# Editing a nanobody against a virulence factor domain-containing protein

Lysine and arginine pose a double problem for a binder: their charged tips need polar partners, while their long stems can lie against nonpolar groups. This site had several of them, mixed with aliphatic and aromatic side chains, mostly on strands and helices. The target was a virulence factor domain-containing protein from Pseudomonadota, possibly a single domain of it, and the binder was a nanobody (VHH). Nothing was measured experimentally: all structures and binding effects here are computational predictions.

Target sequence: MPQKIVVYWRDIPSQIIIKRGRNKGKWVLSDRFQKAIDRAAMKAGKAGTDDYVAEWRRVTTECENSDDIQAQAEQEANQYEADYSDTRLKDLVKQGGLEQADA

Starting nanobody: QVQLAETGGGLVQPGGARTLSCAASESDFALYDFGWYRQAPGKPRELVAEITIDGKTKYGDSLKGRFTISRDNAANTVNLQMNNLAPEDTALYYCNADLIHGYVIEDYWGQGTQVTVSS

Predicted structure:
Amino acid sequence: MPQKIVVYWRDIPSQIIIKRGRNKGKWVLSDRFQKAIDRAAMKAGKAGTDDYVAEWRRVTTECENSDDIQAQAEQEANQYEADYSDTRLKDLVKQGGLEQADA
Amino acid sequence: QVQLAETGGGLVQPGGARTLSCAASESDFALYDFGWYRQAPGKPRELVAEITIDGKTKYGDSLKGRFTISRDNAANTVNLQMNNLAPEDTALYYCNADLIHGYVIEDYWGQGTQVTVSS
């Protein structure tokens, strides 16, 4: 059964990966996500190389089979593009990349 | 880059048991998903077992609960316990390490260890 892996820096998503065995489709979210991650890292005092790298995480769920896992990755990514408005990303940046305010 | 060394292969009688071990050379062991794959002559490589960074496991459909994967992050090892072995389990068994961290997406394979089940 294929897996959907969403890569986050803290709580800000960065890319979607659809994995079936060792075959992968992947889609990097648009530049506004990377900019938000960079700003959040600076806000949180995590812009140094080791601190920045340590905050990457992933969430894995099962997903539907598809003949084209690359297209599937793009389709999943479009949902993240819609769900994370510019306002939501600005709030995440203010909170150092975290959904909760207490950091 | 992680380097993987499989051990524990060899000749085993039908119905027997065997533990394969995969030693990883990387200090960031906890960031890798690991898997065991096998390939018999003339057959495609197939999934035996996978274990994620969170410890979640997945098994190949044909294995019917006879095999158990585990990981020890302190010892940098991944183990495959194989029970009730049959001639159909004869194959070259590979350890695989899969890194998905930030923008890095890479996978690494061991050289494999042969398990031969004979009468």

Numbering runs sequentially along each chain and follows no antibody scheme. In the starting model, the nanobody's D33, E50 and D98 formed salt bridges with the target's basic residues, while CDR3 reached across the strands to the target's Q34 and W56. A script chose the edits, all on the nanobody. Each step was compared with the parent sequence, meaning the best design up to that point.

## Step 1: Y103→V

With Y103→V in CDR3, predicted affinity was lower. The tyrosine had hydrogen-bonded to the target's Q34 and rested against both Q34 and W56, whereas the valine variant could not be placed reliably. Valine has no hydroxyl and a much shorter reach, so it probably could not span this part of the surface. Y103 stayed.

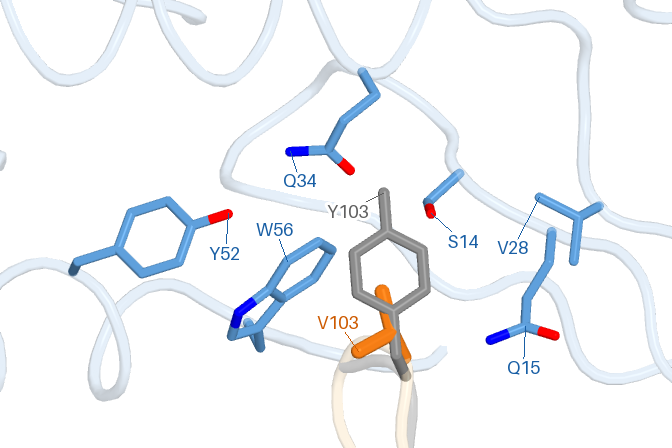
Y103→V beside target Q34, Y52 and W56, with the old side chain gray, the new one orange and target residues blue. The close-ups each come from a single predicted structure, whose polar contacts are dashed; the discussion ignores those that don't recur across predictions.

## Step 2: I105→V

I105→V, also in CDR3, gave higher predicted affinity. Valine touched the same target residues as isoleucine, I17, K24 and K26, and the nanobody's Y103 gained contact with the target's S14 and V28. Removing a carbon may have let the loop settle closer to the strands without sacrificing nonpolar contact. V105 entered the parent sequence.

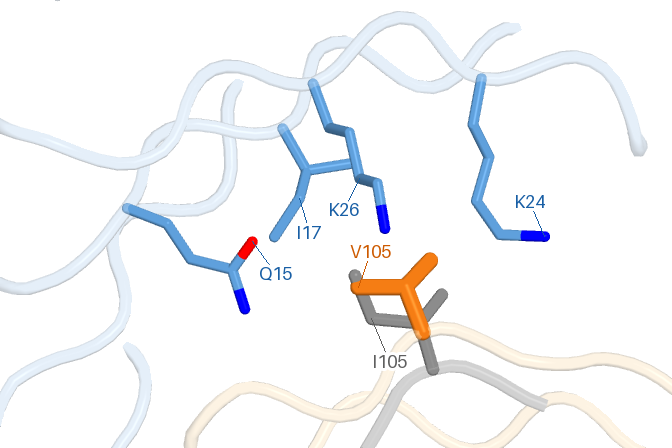
I105→V with target Q15, I17, K24 and K26.

## Step 3: D33→K

Predicted affinity was far lower after D33→K in CDR1. The aspartate had formed salt bridges with the target's K19 and R58, and no dependable model of the complex emerged with lysine. Reversing the charge beside these basic residues likely turned attraction into repulsion. The edit was dropped.

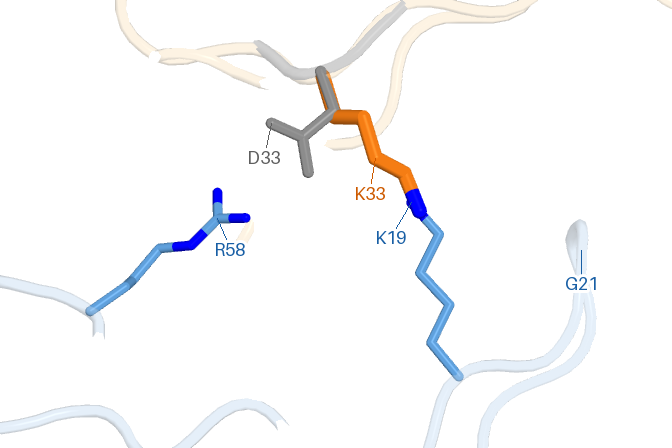
D33→K laid onto the earlier design's pose, near target K19 and R58.

## Step 4: I100→V and Y103→H

Together, the CDR3 edits I100→V and Y103→H left predicted affinity far lower. I100 had lain against the target's I5, K24 and R58, and Y103 against its S14, V28, Q34 and W56. The variant's position on the target was uncertain. Both replacements offer less nonpolar surface, a plausible cause, but their effects could not be separated. Neither was kept.

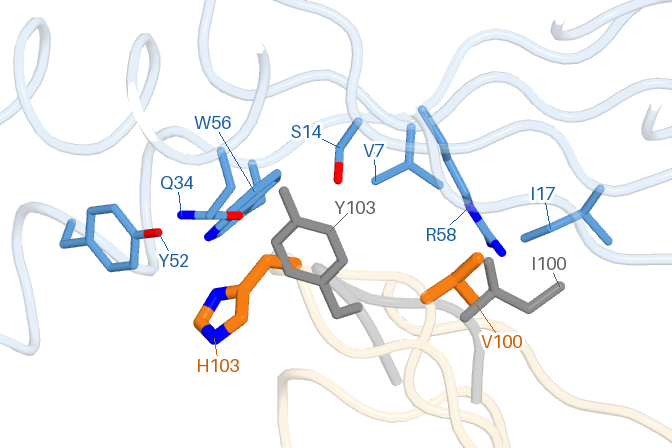
I100→V and Y103→H among target S14, I17, Q34, W56 and R58.

## Step 5: D33→E

The CDR1 edit D33→E lowered predicted affinity. Glutamate preserved the salt bridges to the target's K19 and R58. Elsewhere, the nanobody's I100 gained a backbone hydrogen bond with R58, while its H101 lost contact with the target's W56. The longer acid may have nudged the interface out of its best fit, though this exchange of contacts does not settle the cause. D33 remained.

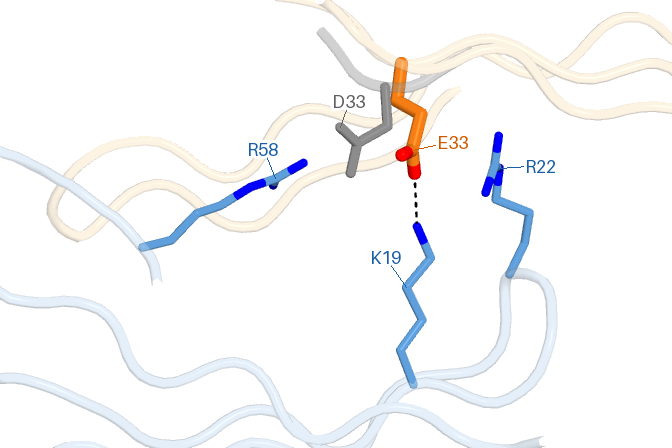
D33→E near target K19, R22 and R58.

## Step 6: I53→L and G102→K

Pairing I53→L in CDR2 with G102→K in CDR3 resulted in far lower predicted affinity. I53 had leaned on the target's R58, and the backbone of G102 had hydrogen-bonded to its Q15. The new complex could not be modelled with confidence. A long, charged side chain might crowd a spot where the backbone approaches so closely, but the leucine could also have contributed. Both were discarded.

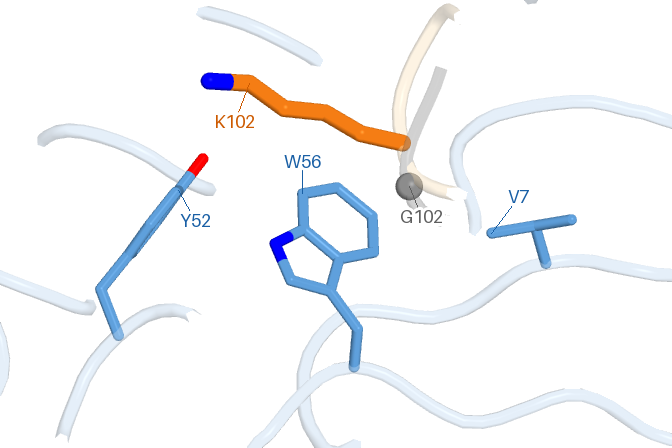
G102→K with target V7, Y52 and W56.

## Step 7: D107→E

Predicted affinity was higher with D107→E in CDR3. Aspartate had only grazed the target's K24, whereas glutamate formed salt bridges with R22 and K24, apparently because its extra methylene brought the charge within reach. The target's R22, in a loop, also gained hydrogen bonds from the nanobody's Y37 and N96 and a salt bridge from its E50. The nanobody's I100 lost contact with K24. E107 was carried forward.

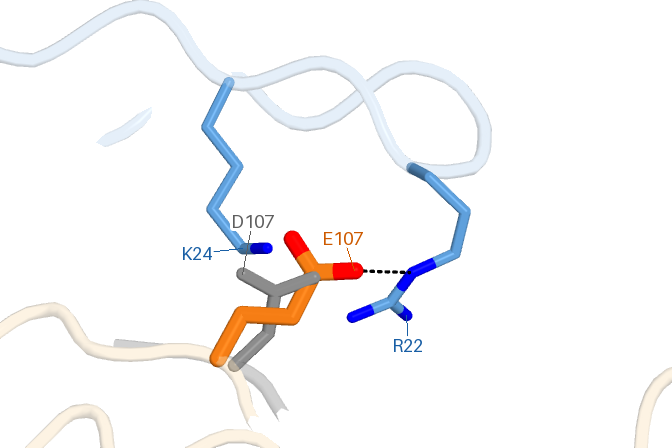
D107→E beside target R22 and K24.

## Step 8: I100→L

For I100→L in CDR3, predicted affinity was far lower. Isoleucine had sat against the target's I5 and R58, while leucine yielded no trustworthy binding geometry. The two are isomers that branch at different carbons, which suggests that shape mattered here beyond hydrophobicity. The contacts offered no firmer explanation, and the parent sequence was unchanged.

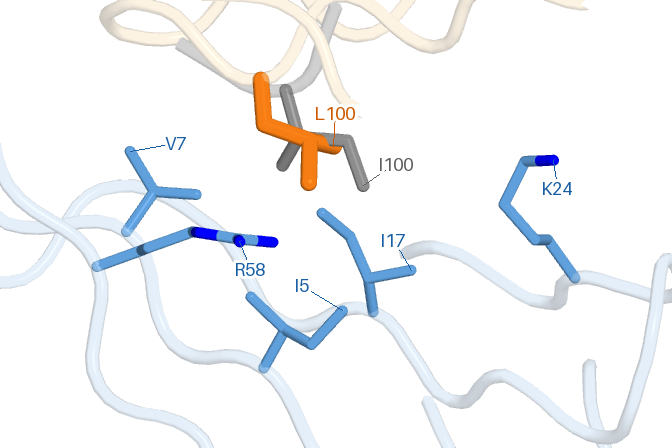
I100→L among target I5, I17, K24 and R58.

## Step 9: D33→Y

D33→Y in CDR1 brought predicted affinity far lower. In this parent sequence the aspartate's salt bridge was to the target's R58; with tyrosine, the nanobody had no well-defined placement. A bulky neutral ring cannot pair charges with arginine, and it may also have been too large for the space. The aspartate was retained.

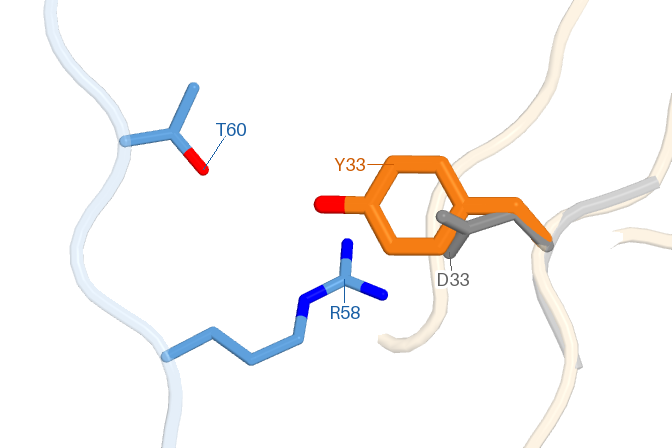
D33→Y laid onto the earlier design's pose, near target R58 and T60.

## Step 10: V104→Y

The variant carrying V104→Y in CDR3 had lower predicted affinity. Valine and tyrosine alike made only marginal contact with the target's Q15, so the added ring found no new partner. The contacts did not explain the decline. V104 stayed in place.

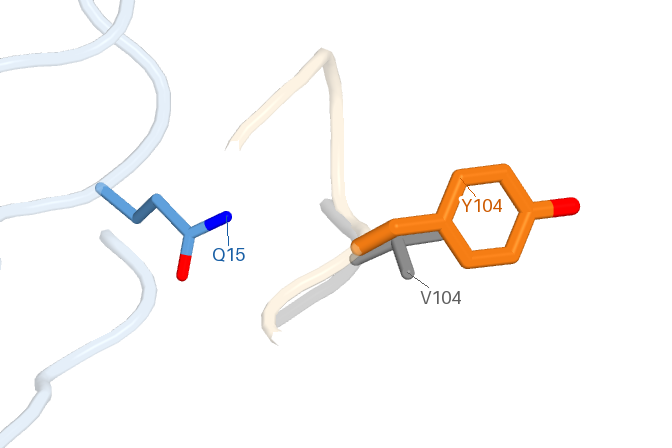
V104→Y next to target Q15.

## Step 11: D98→N and G102→A

When D98→N and G102→A were combined in CDR3, predicted affinity was far lower. D98 had formed salt bridges with the target's K19, R22 and K24, and the G102 backbone had hydrogen-bonded to its S14 and Q15. The variant gave no credible arrangement of the two chains. Asparagine removes the charge and alanine restricts the backbone, so either could have been responsible. The pair was set aside.

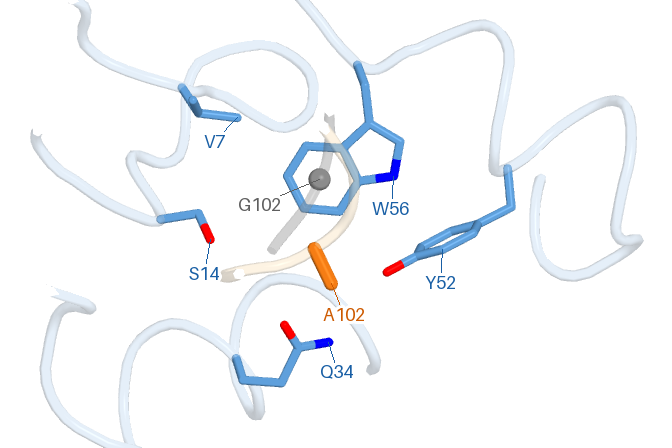
G102→A with target S14, Y52 and W56.

## Step 12: E107→M

Lower predicted affinity followed E107→M in CDR3. Methionine still touched the target's R22 but could not replace glutamate's salt bridges to R22 and K24. The nanobody's Y37, E50 and N96 lost their polar bonds to R22, and its R45 came close to that like-charged arginine. The nanobody's I100 regained contact with K24, evidently too little compensation. The acid seemed to organize the network around R22, and it was kept.

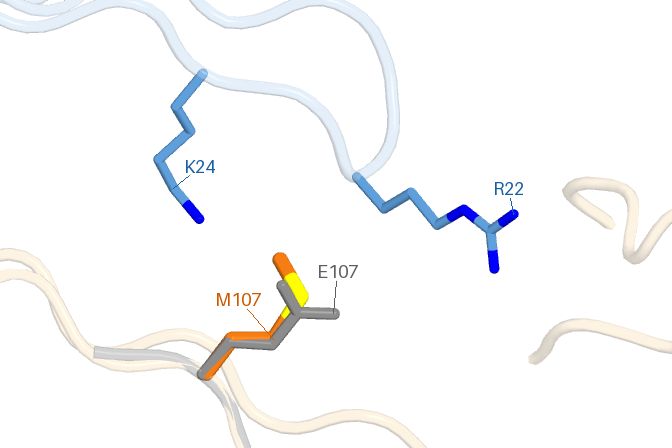
E107→M beside target R22 and K24.

## Step 13: D98→E

With D98→E in CDR3, predicted affinity came out lower. Glutamate kept the salt bridges to the target's K19 and K24 and lay along K24, but gave up the bridge to R22. The nanobody's E50 and N96 lost their bonds to R22 as well. Aspartate apparently already had the length to sit among these charges, so lengthening it disturbed the arrangement. D98 remained.

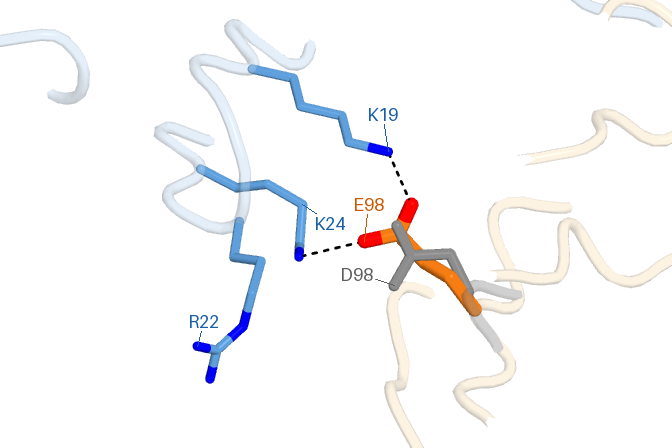
D98→E among target K19, R22 and K24.

## Step 14: I100→Y and H101→F

The adjacent CDR3 edits I100→Y and H101→F produced higher predicted affinity. Tyrosine kept isoleucine's contacts with the target's I5 and R58 and extended to I17 and K24. Phenylalanine stayed against the target's V53 and W56, though without histidine's hydrogen bond to the V53 backbone.

Nearby, the nanobody's Y103 reached the target's I37, and its V104 gained a backbone hydrogen bond with Q15. Salt bridges from the nanobody's E50 to R22 and from its D98 to K19 were lost. Broader aromatic contact with nonpolar residues and basic side-chain stems may have outweighed those losses, but neither edit could be credited alone. Both joined the parent sequence.

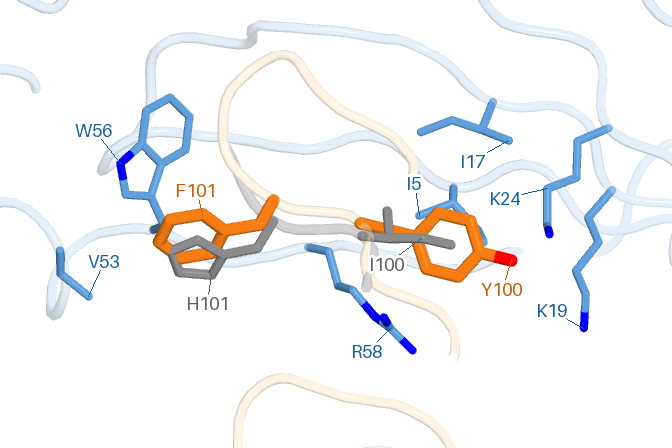
I100→Y and H101→F with target I5, I17, K24, V53, W56 and R58.

## Step 15: E107→I

E107→I in CDR3 made predicted affinity far lower. Glutamate had bridged the target's R22 and K24, and the isoleucine variant could not be positioned with any certainty. Like methionine, isoleucine offers these residues no countercharge. Its stiffer, branched shape may account for the larger penalty. E107 stayed.

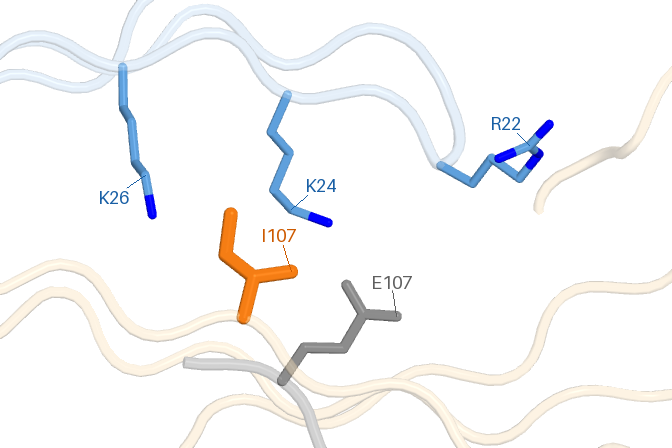
E107→I near target R22, K24 and K26.

## Step 16: D33→Q and V104→L

Predicted affinity fell far lower with D33→Q in CDR1 and V104→L in CDR3. The parent sequence had a salt bridge from D33 to the target's R58 and a backbone hydrogen bond from V104 to its Q15; the variant's model was unreliable. Loss of the short acid would fit the earlier results at position 33, although leucine's share was unknown. Neither edit was adopted.

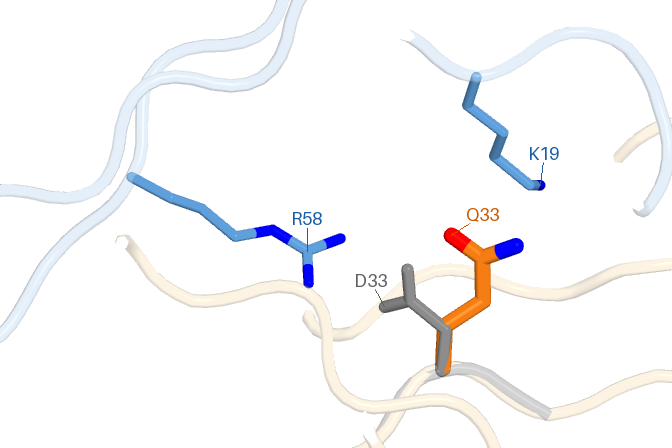
D33→Q laid onto the earlier design's pose, near target K19 and R58.

## Step 17: N96→D and G102→L

The CDR3 pair N96→D and G102→L had far lower predicted affinity. N96 by now only brushed the target's R22, while the G102 backbone bonded to its S14 and Q15. No convincing complex was obtained. An acid near arginine seems chemically reasonable, which casts suspicion on the bulky leucine, but this step could not distinguish them. Both were left out.

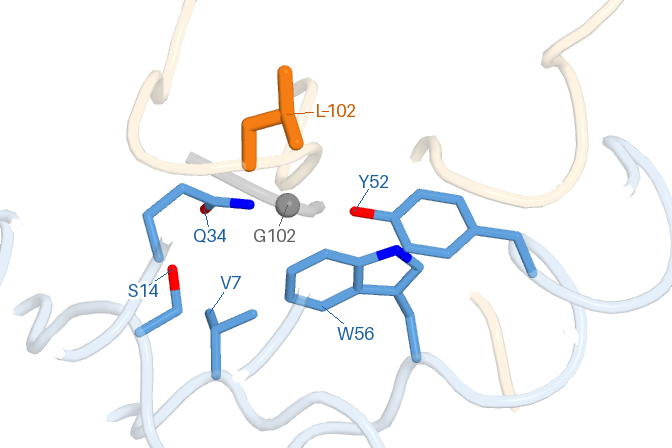
G102→L with target S14, Y52 and W56.

## Step 18: I53→G

After I53→G in CDR2, predicted affinity was lower. Isoleucine had rested against the target's R58, which glycine scarcely reached. The nanobody's D98 recovered its salt bridge to the target's K19, but losing the nonpolar support for the arginine probably cost more. I53 was retained.

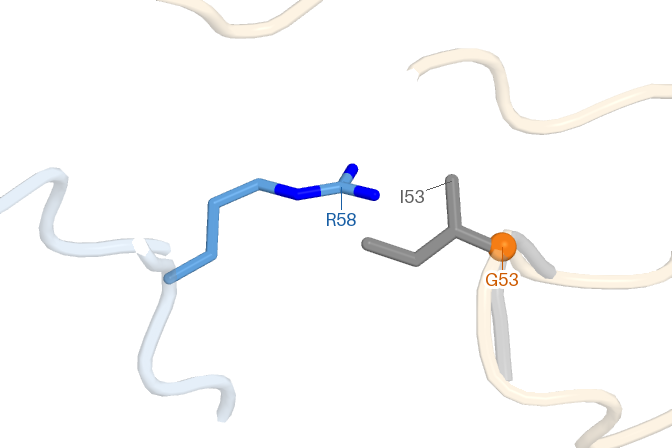
I53→G beside target R58.

## Step 19: G102→V

G102→V in CDR3 gave far lower predicted affinity. Valine kept the backbone hydrogen bond to the target's Q15, lost the one to S14 and pressed against W56. The nanobody's Y103 lost contact with the target's I37 and W56, and its V104 lost the backbone bond to Q15. New bonds from the nanobody's D98 to K19 and its Y103 to Q34 did not make up for this.

A side chain here seemed to displace the neighbouring loop residues, a reading consistent with the paired edits that introduced lysine, alanine or leucine. G102 was kept.

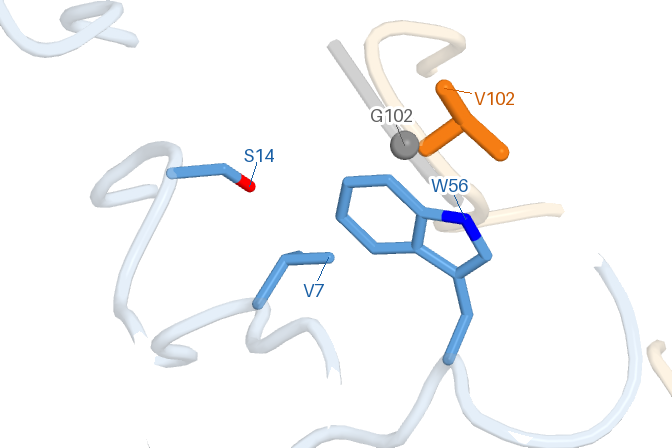
G102→V with target V7, S14 and W56.

## The final design

The best design came from step 14 and carried I100→Y, H101→F, I105→V and D107→E. Its predicted affinity was far higher than that of the starting nanobody, and its interface was modelled with confidence.

Final nanobody: QVQLAETGGGLVQPGGARTLSCAASESDFALYDFGWYRQAPGKPRELVAEITIDGKTKYGDSLKGRFTISRDNAANTVNLQMNNLAPEDTALYYCNADLYFGYVVEEYWGQGTQVTVSS

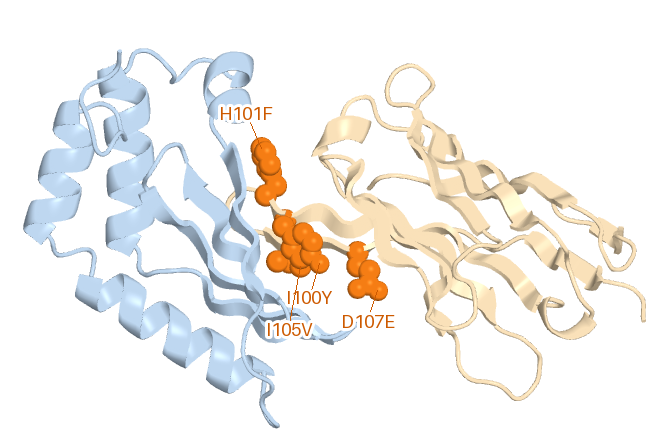
The whole final complex, with the target pale blue, the nanobody pale orange and side chains that differ from the start as orange spheres.

## What this target wants from a binder

The predictions favored acids of the proper length facing the target's basic residues: nanobody aspartate at 33 for R58, and aspartate at 98 with glutamate at 107 for R22 and K24. Around them, the nanobody's I53 supported R58, its Y37 hydrogen-bonded to R22 and its E50 paired with K19, although the last two positions were never varied.

Across the rest of the site, the models favored an aromatic CDR3 lying close to the target. Nanobody Y100 covered I5, I17, K24 and R58, and F101 met V53 and W56, a pair supported only in combination. Nanobody Y103 spanned S14, V28, Q34, I37 and W56. Glycine at 102 and valine at 104 made backbone hydrogen bonds to the target strand bearing S14 and Q15, and a compact valine at 105 suited the target's I17, K24 and K26.

The predictions argued against neutralizing or reversing the acids, lengthening those at 33 and 98, shrinking I53 or Y103, placing leucine at 100 or tyrosine at 104, and adding a side chain at 102.